The starting design is a 68-residue minibinder that lays two helices against a loop-rich surface of its target, a VOC family protein from a Clostridiales bacterium.

Target sequence: MLKGLHHIAILASDRAETLAFYEALGFVVTENHVRAERKDEIIFMEQAGVVLELFISAGNPPRVSFPEAYGLRHVAFRVEDASAAREVLIRKGYAPQELRHDTFTGDAMFFVMDPDGLPIEIHE

Starting binder: GKEEEIEELIREIAAIFAALEHGPKTKRKKARYLAQLKEYIAALEKLIEENGADEFAEELEEFKERLQ

Here is the predicted structure of the unmutated complex.
Amino acid sequence: MLKGLHHIAILASDRAETLAFYEALGFVVTENHVRAERKDEIIFMEQAGVVLELFISAGNPPRVSFPEAYGLRHVAFRVEDASAAREVLIRKGYAPQELRHDTFTGDAMFFVMDPDGLPIEIHE
Amino acid sequence: GKEEEIEELIREIAAIFAALEHGPKTKRKKARYLAQLKEYIAALEKLIEENGADEFAEELEEFKERLQ
């Protein structure tokens, strides 16, 4: 039935901060569509076969990250070297959490929040 | 569990404090991190109170002091 992940849609409040964040993770803009009637913009970003569909829209309620709500809890991306990726994010002024190890595999991982508080897991 | 959620919020607060010490220092980015700290520390206090998680009370007070 299913053949794979097609895309992930993310609602975001600030265009510049959101693009900068996902570009720091290695995504590149591939397409964008301004929707004047809806007062938003759709931006596609891609990396390594992953497609993000960003909805840039002001005035939405903030994401409820704490306390946790039902729904998508986080998104995890594969990386070759989590420690190196973490160092890149620190140098760019982001707030990655401490490096940890997966309790099941021992592989290195950490979390970093996107600009609207969506937890992003970076995992070897 | 409720302890794991509280611990995750503590990790996020610590990460933002570290970014303020070491990250880029534009006024806008600094202001955003300070606003997030205030919001998350308030959320942490509420989570601790609602769940009777007194074992985290000392960390909460340390974060409040660091914000000042």

All structures and binding outcomes here are computed, not measured. Target residues are always identified as such, and all others belong to the binder.

E5, E8 and L9 of helix 1 gather around target F66, joined by Y40 of helix 2. A15, A19 and Y33 meet target A95, while E12 hydrogen-bonds to target Q97. Salt bridges link E8 to target R100 and R32 to target E17.

Trial 1 makes E5K+E8Y+L9F in helix 1. All three original residues touch target F66, and E5 also hydrogen-bonds to the backbone of target E68. In this variant, predicted recognition of the target is far poorer than in the running best, the starting design. No reliable pose emerges. Losing two acidic groups or crowding target F66 could be responsible, but the edits cannot be separated.

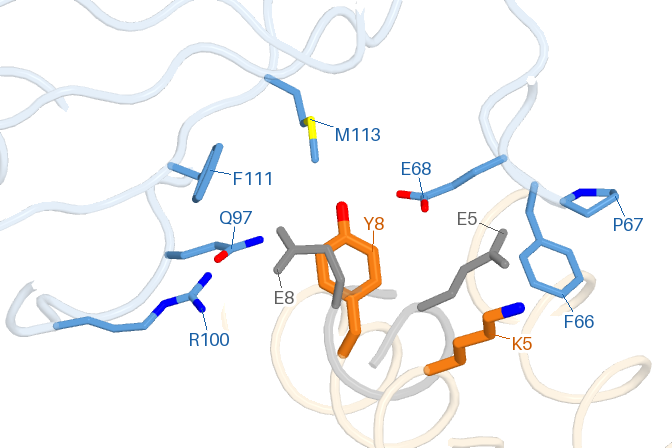
E5K+E8Y near target F66, E68 and R100, with old side chains gray, new ones orange and target residues blue. Only one of the repeated predictions is pictured each time, with dashes for its possible hydrogen bonds; the text counts only contacts that most of the models share.

Trial 2 makes K25S+T26S+R28K. K25 and T26, in the loop between the helices, have no lasting contacts, and R28 of helix 2 grazes target D14 and E17. The short version of the prediction: likely better binding, so this becomes the running best. K28 forms a salt bridge with target D14, while H22 and K29 gain hydrogen bonds to the target backbone. The edits may together let this end settle closer.

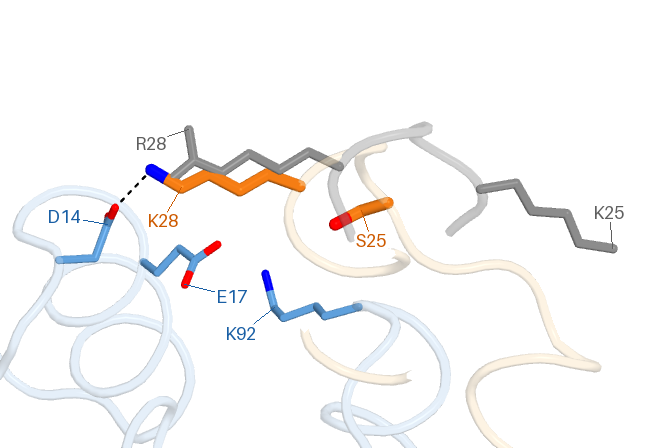
R28K+K25S with target D14, E17 and K92.

Trial 3 makes Y33V in helix 2, where tyrosine rests on target A95 and hydrogen-bonds to the backbone of target G93 and A95. The variant is predicted to bind far less tightly than the running best. It cannot be placed with confidence, probably because valine has neither the ring's reach nor its hydroxyl.

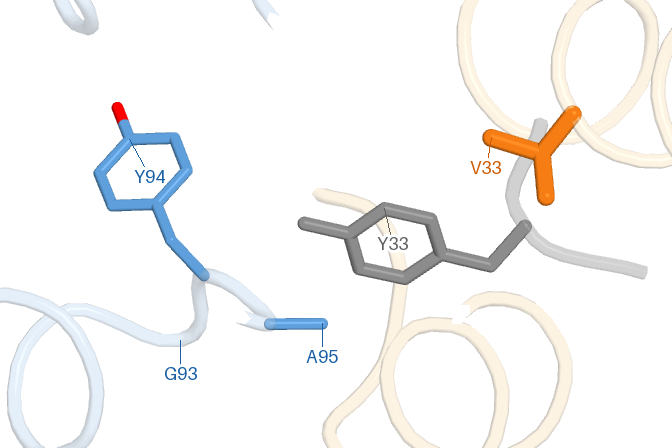
Y33V beside target G93, Y94 and A95.

Trial 4 makes E5A+S25D+Y40W. E5 lies along target F66, P67 and E68, S25 brushes target K92, and Y40 touches target F66. The model expects binding to hold, and the edits are not kept. A5 loses the glutamate's contacts, while W40 still meets target F66. Either E5 is dispensable or another edit offsets its loss.

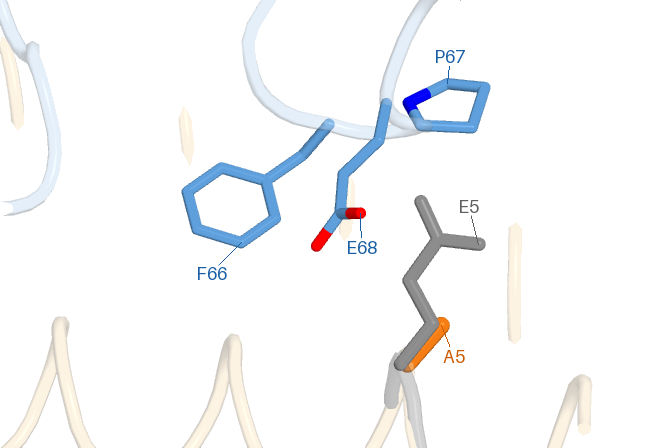
E5A beside target F66, P67 and E68.

Trial 5 makes K29L+E39R in helix 2. K29 hydrogen-bonds to the backbone of target K92, and E39 has no steady partner. Predicted recognition of the target is improved over the running best, and both edits carry forward. L29 sits against target Y94, H22 gains contact with target R91, and R39 stays off the interface. Hydrophobic packing of leucine on the aromatic residue is a plausible cause, though it is not tested alone.

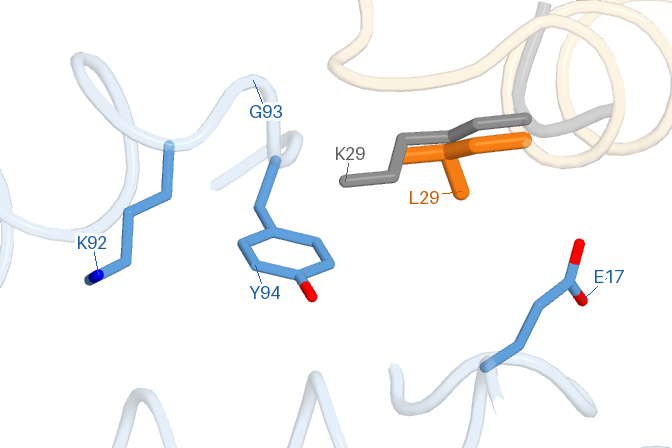
K29L with target K92, G93 and Y94.

Trial 6 makes K28Y+Y33K. K28 pairs with target D14, and Y33 now lies against target Y94 and A95. In short, the prediction is much worse binding. No dependable pose results. Tyrosine cannot supply the salt bridge, and lysine presumably cannot reproduce the ring's packing.

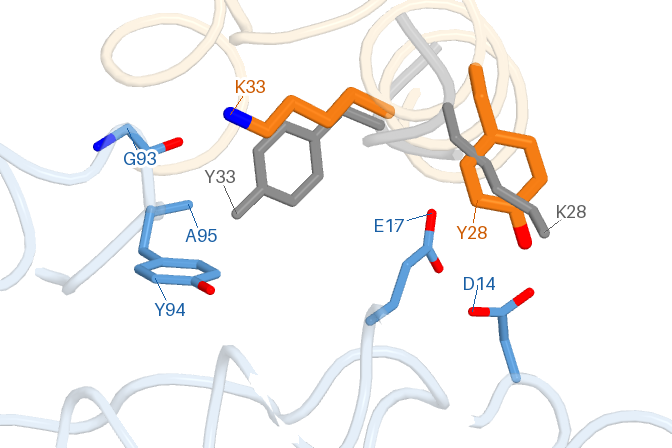
K28Y+Y33K laid onto the earlier pose, near target D14, Y94 and A95.

Trial 7 makes E5Q+S25L. E5 spans target F66 to E68, and S25 skims target K92 and G93. By the prediction, this variant should bind less tightly than the running best. Q5 keeps only the contacts with target E68. L25 meets target G93, but H22 loses target I90 and R91, suggesting that the bulkier residue shifts the loop.

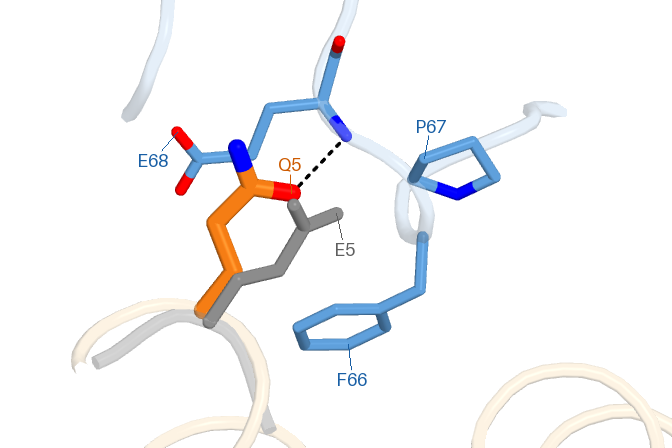
E5Q beside target F66, P67 and E68.

Trial 8 makes K28Y+Y33W, replacing the lysine paired with target D14 and the tyrosine on target Y94 and A95. The model expects binding to fall sharply, and it finds no convincing pose. An aromatic ring alone may not suffice at position 33, although K28Y could also explain the loss.

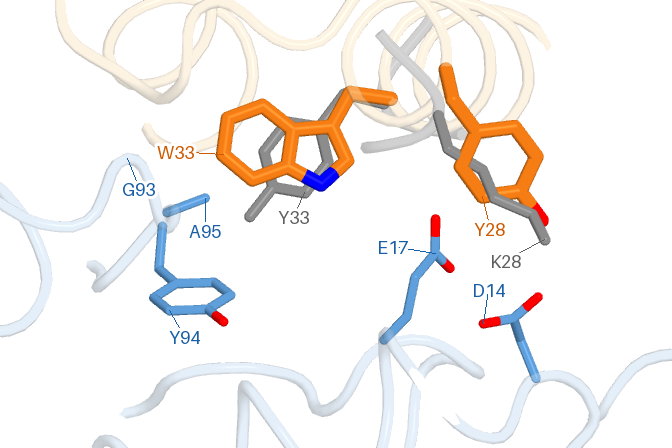
K28Y+Y33W laid onto the earlier pose, near target D14, E17 and Y94.

Trial 9 makes R11Q+K28R. R11 of helix 1 touches target Q97 and R100 and pairs with target E98, while K28 pairs with target D14. Predicted recognition is poorer than in the running best. Q11 retains only target Q97, R28 keeps its salt bridge, and H22 loses target R91. Lysine may fit position 28 better, but the contacts do not settle the cause.

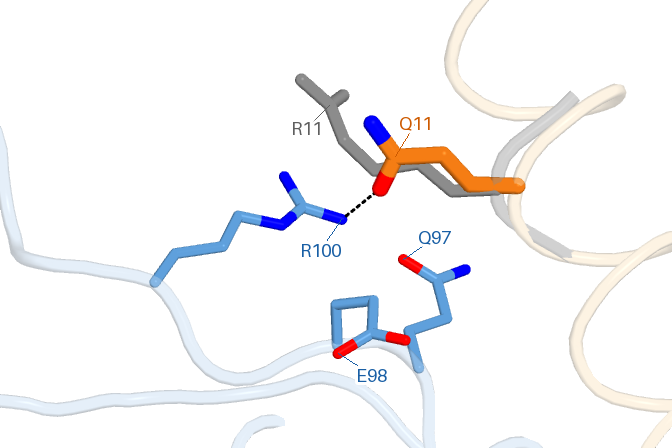
R11Q with target Q97, E98 and R100.

Trial 10 makes E8D, shortening the side chain that pairs with target R100. The short version of the prediction: likely no change, so E8 stays. D8 pairs with target R73 instead, close to the like charge of target E68. One salt bridge appears to substitute for the other.

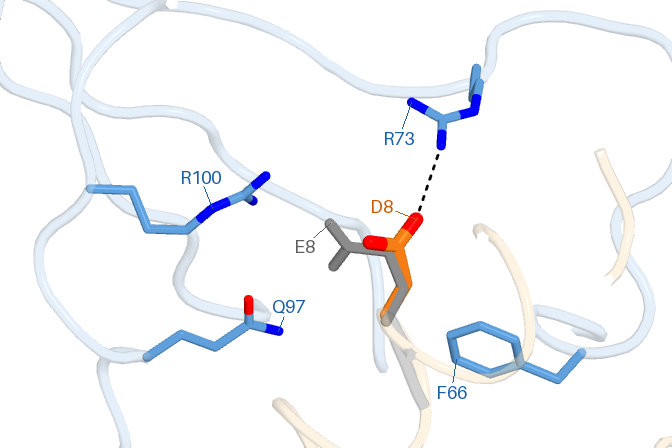
E8D with target F66, R73 and R100.

Trial 11 makes E12R+L29W. E12 hydrogen-bonds to target Q97 and touches target M113, and L29 rests on target Y94. The variant is expected to bind less tightly than the running best. R12 reaches target F66 but gives up the hydrogen bond, and W29 trades its packing for a backbone bond to target G93. E8 and H22 also lose partners, so the larger side chains may disturb the wider fit.

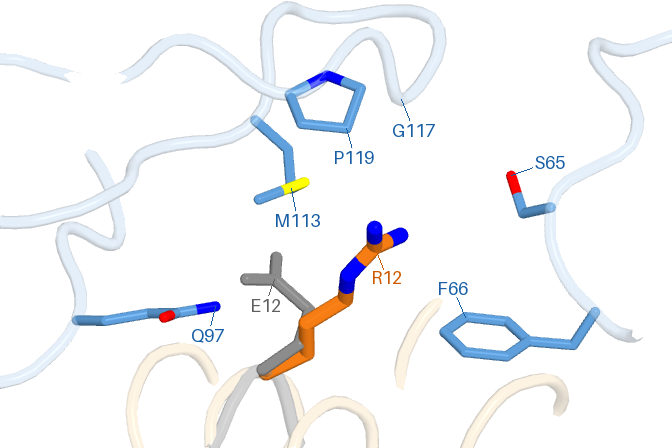
E12R among target F66, Q97 and M113.

Trial 12 makes S25D alone, where serine lightly touches target K92 and G93. The model expects binding to fall. D25 makes no lasting contact, and H22 loses target R91. A carboxylate seems to suit this loop poorly, a cost perhaps hidden in trial 4 by the other sequence differences.

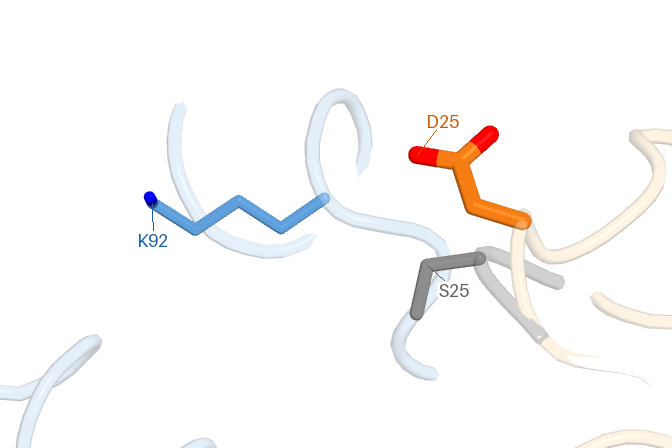
S25D near target K92.

Trial 13 makes P24N, at a loop proline that only grazes target G93. Predicted recognition is improved over the running best, and the edit is kept. N24 takes over from H22 in hydrogen-bonding to the backbone of target I90, and it lies against target R91. S25 gains a backbone bond to target G93. Asparagine's hydrogen-bond donors and freer backbone probably help the loop match the target.

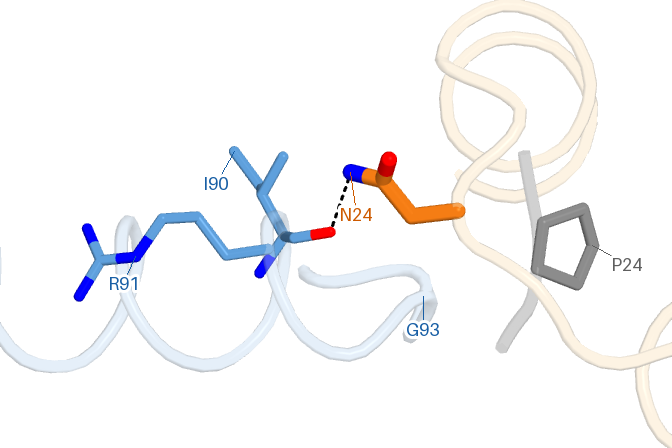
P24N near target I90, R91 and G93, with the old binder laid onto the new pose.

Trial 14 makes A15G+A19E in helix 1. Both alanines sit against target A95, and A15 also meets target Q97. The prediction in brief: likely much worse binding. No trustworthy pose remains. Glycine may loosen the helix, and glutamate may force a charge into a space suited to a methyl group.

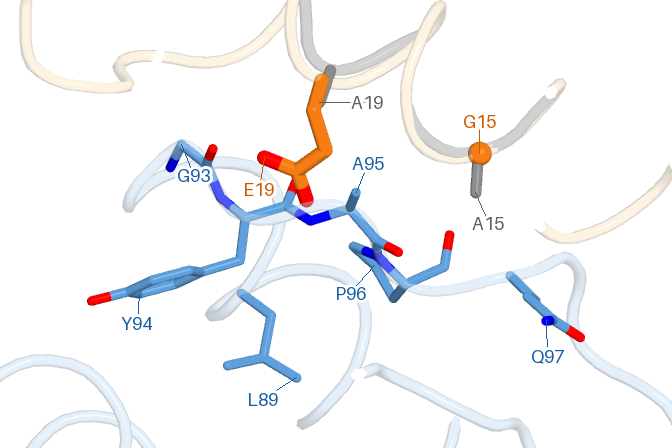
A15G+A19E laid onto the earlier pose, near target A95, P96 and Q97.

Trial 15 makes R11A+H22R. R11 touches target Q97 and the similarly charged target R100, while H22, at the end of helix 1, touches target I90. The variant is predicted to bind more tightly than the running best, and replaces it. R22 keeps that contact and adds a backbone bond to target Y94, while N24 and R32 gain hydrogen bonds to target R91 and S13 respectively. A11 scarcely reaches the target. Both the added bonds and relief of charge repulsion may contribute.

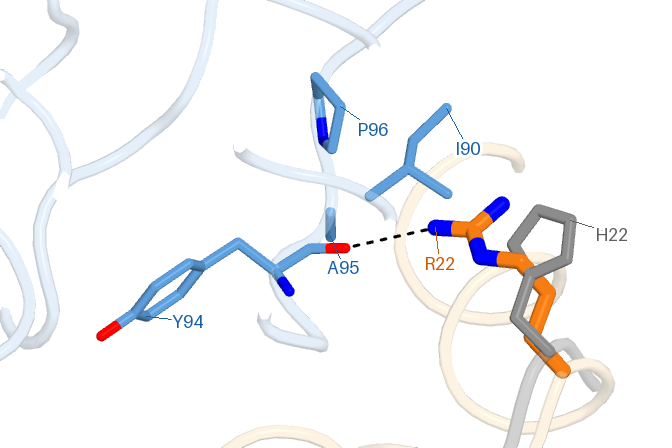
H22R with target I90, Y94 and P96.

Trial 16 makes A15P+S25A. A15 contacts target A95 and Q97, and S25 bonds to the backbone of target G93. The model expects binding to fall steeply. Both new residues still touch the target, but the bond at position 25 disappears, as does that between E12 and target Q97. Proline probably distorts helix 1, and losing the serine hydroxyl may add to the cost.

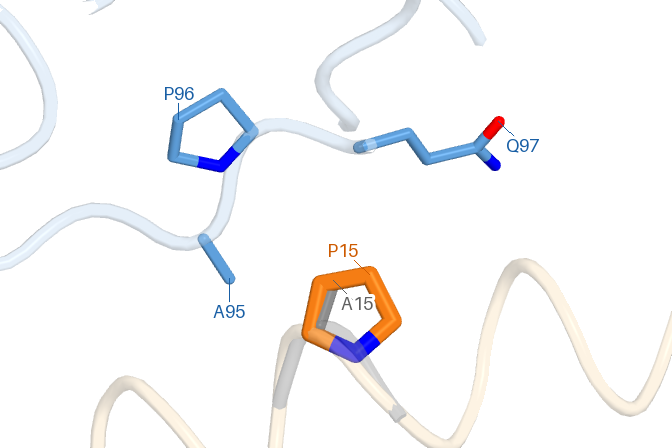
A15P beside target A95, P96 and Q97.

Trial 17 makes E5K+R22L. E5 lies along target F66 to E68, and R22 engages target I90 and Y94. Predicted recognition is poorer than in the running best. K5 has no stable contact, and L22 merely brushes target I90. Since trial 4 tolerates losing E5, leucine's inability to replace the arginine's hydrogen bond may matter more, though charge reversal could also hurt.

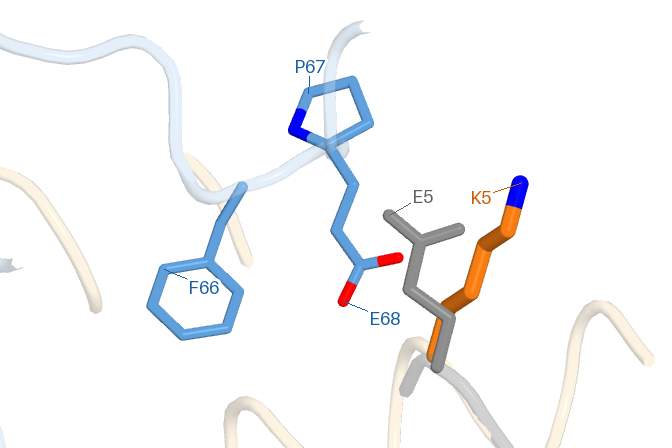
E5K beside target F66, P67 and E68.

Trial 18 makes E8D+A18K in helix 1. E8 pairs with target R100, and A18 has no regular contact. The short version of the prediction: likely no change, so neither edit is kept. D8 again switches to target R73, and K18 pairs with target E98. The extra salt bridge may barely repay the cost of stripping water from its charges.

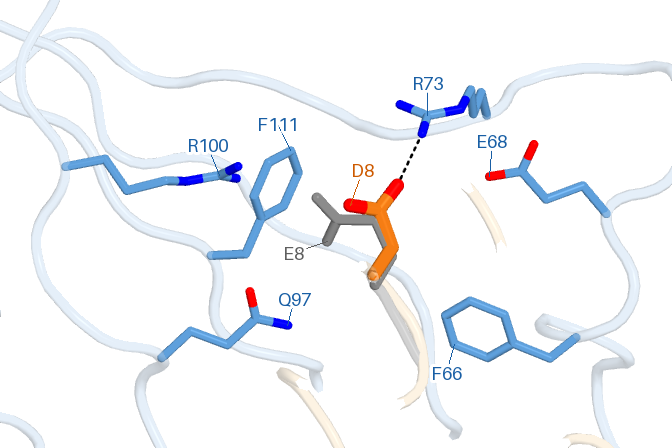
E8D with target E68, R73 and R100.

The best design overall comes from trial 15 and carries R11A+H22R+P24N+K25S+T26S+R28K+K29L+E39R. Its interface is modelled with confidence, and its predicted binding is far better than that of the start.

Final binder: GKEEEIEELIAEIAAIFAALERGNSSKKLKARYLAQLKRYIAALEKLIEENGADEFAEELEEFKERLQ

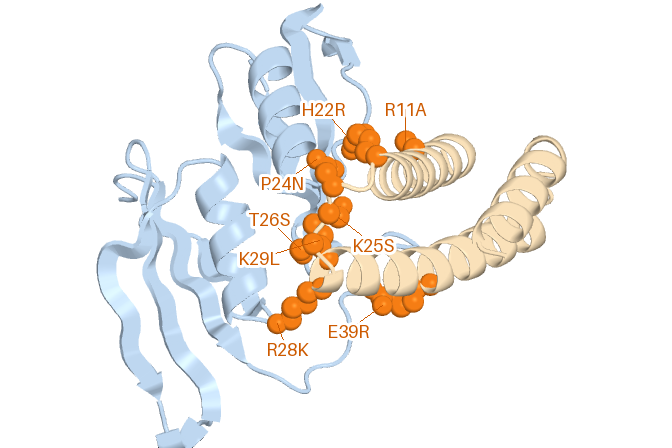
The final complex, with the target pale blue, the binder pale orange and side chains that differ from the start as orange spheres.

The predictions favor a binder that follows the target from I90 to Q97, combining close packing with hydrogen bonds to exposed backbone. Small A15 and A19 and the ring of Y33 surround target A95, hydrophobic L29 meets target Y94, and E12 bonds to target Q97. R22, N24 and S25 supply polar groups for the target backbone, with the benefit of N24 shown in isolation. Alongside, positive K28 and R32 pair with target D14, E17 and D116. Near target F66, position 8 accepts either acidic residue and position 40 appears to accept tyrosine or tryptophan.

Single edits argue against valine at position 33 and aspartate at position 25. Combined edits add caution about other replacements of Y33 or K28, helix-breaking residues at 15, glutamate at 19, lysine at 5, leucine at 22, and extra bulk at 12, 25 or 29.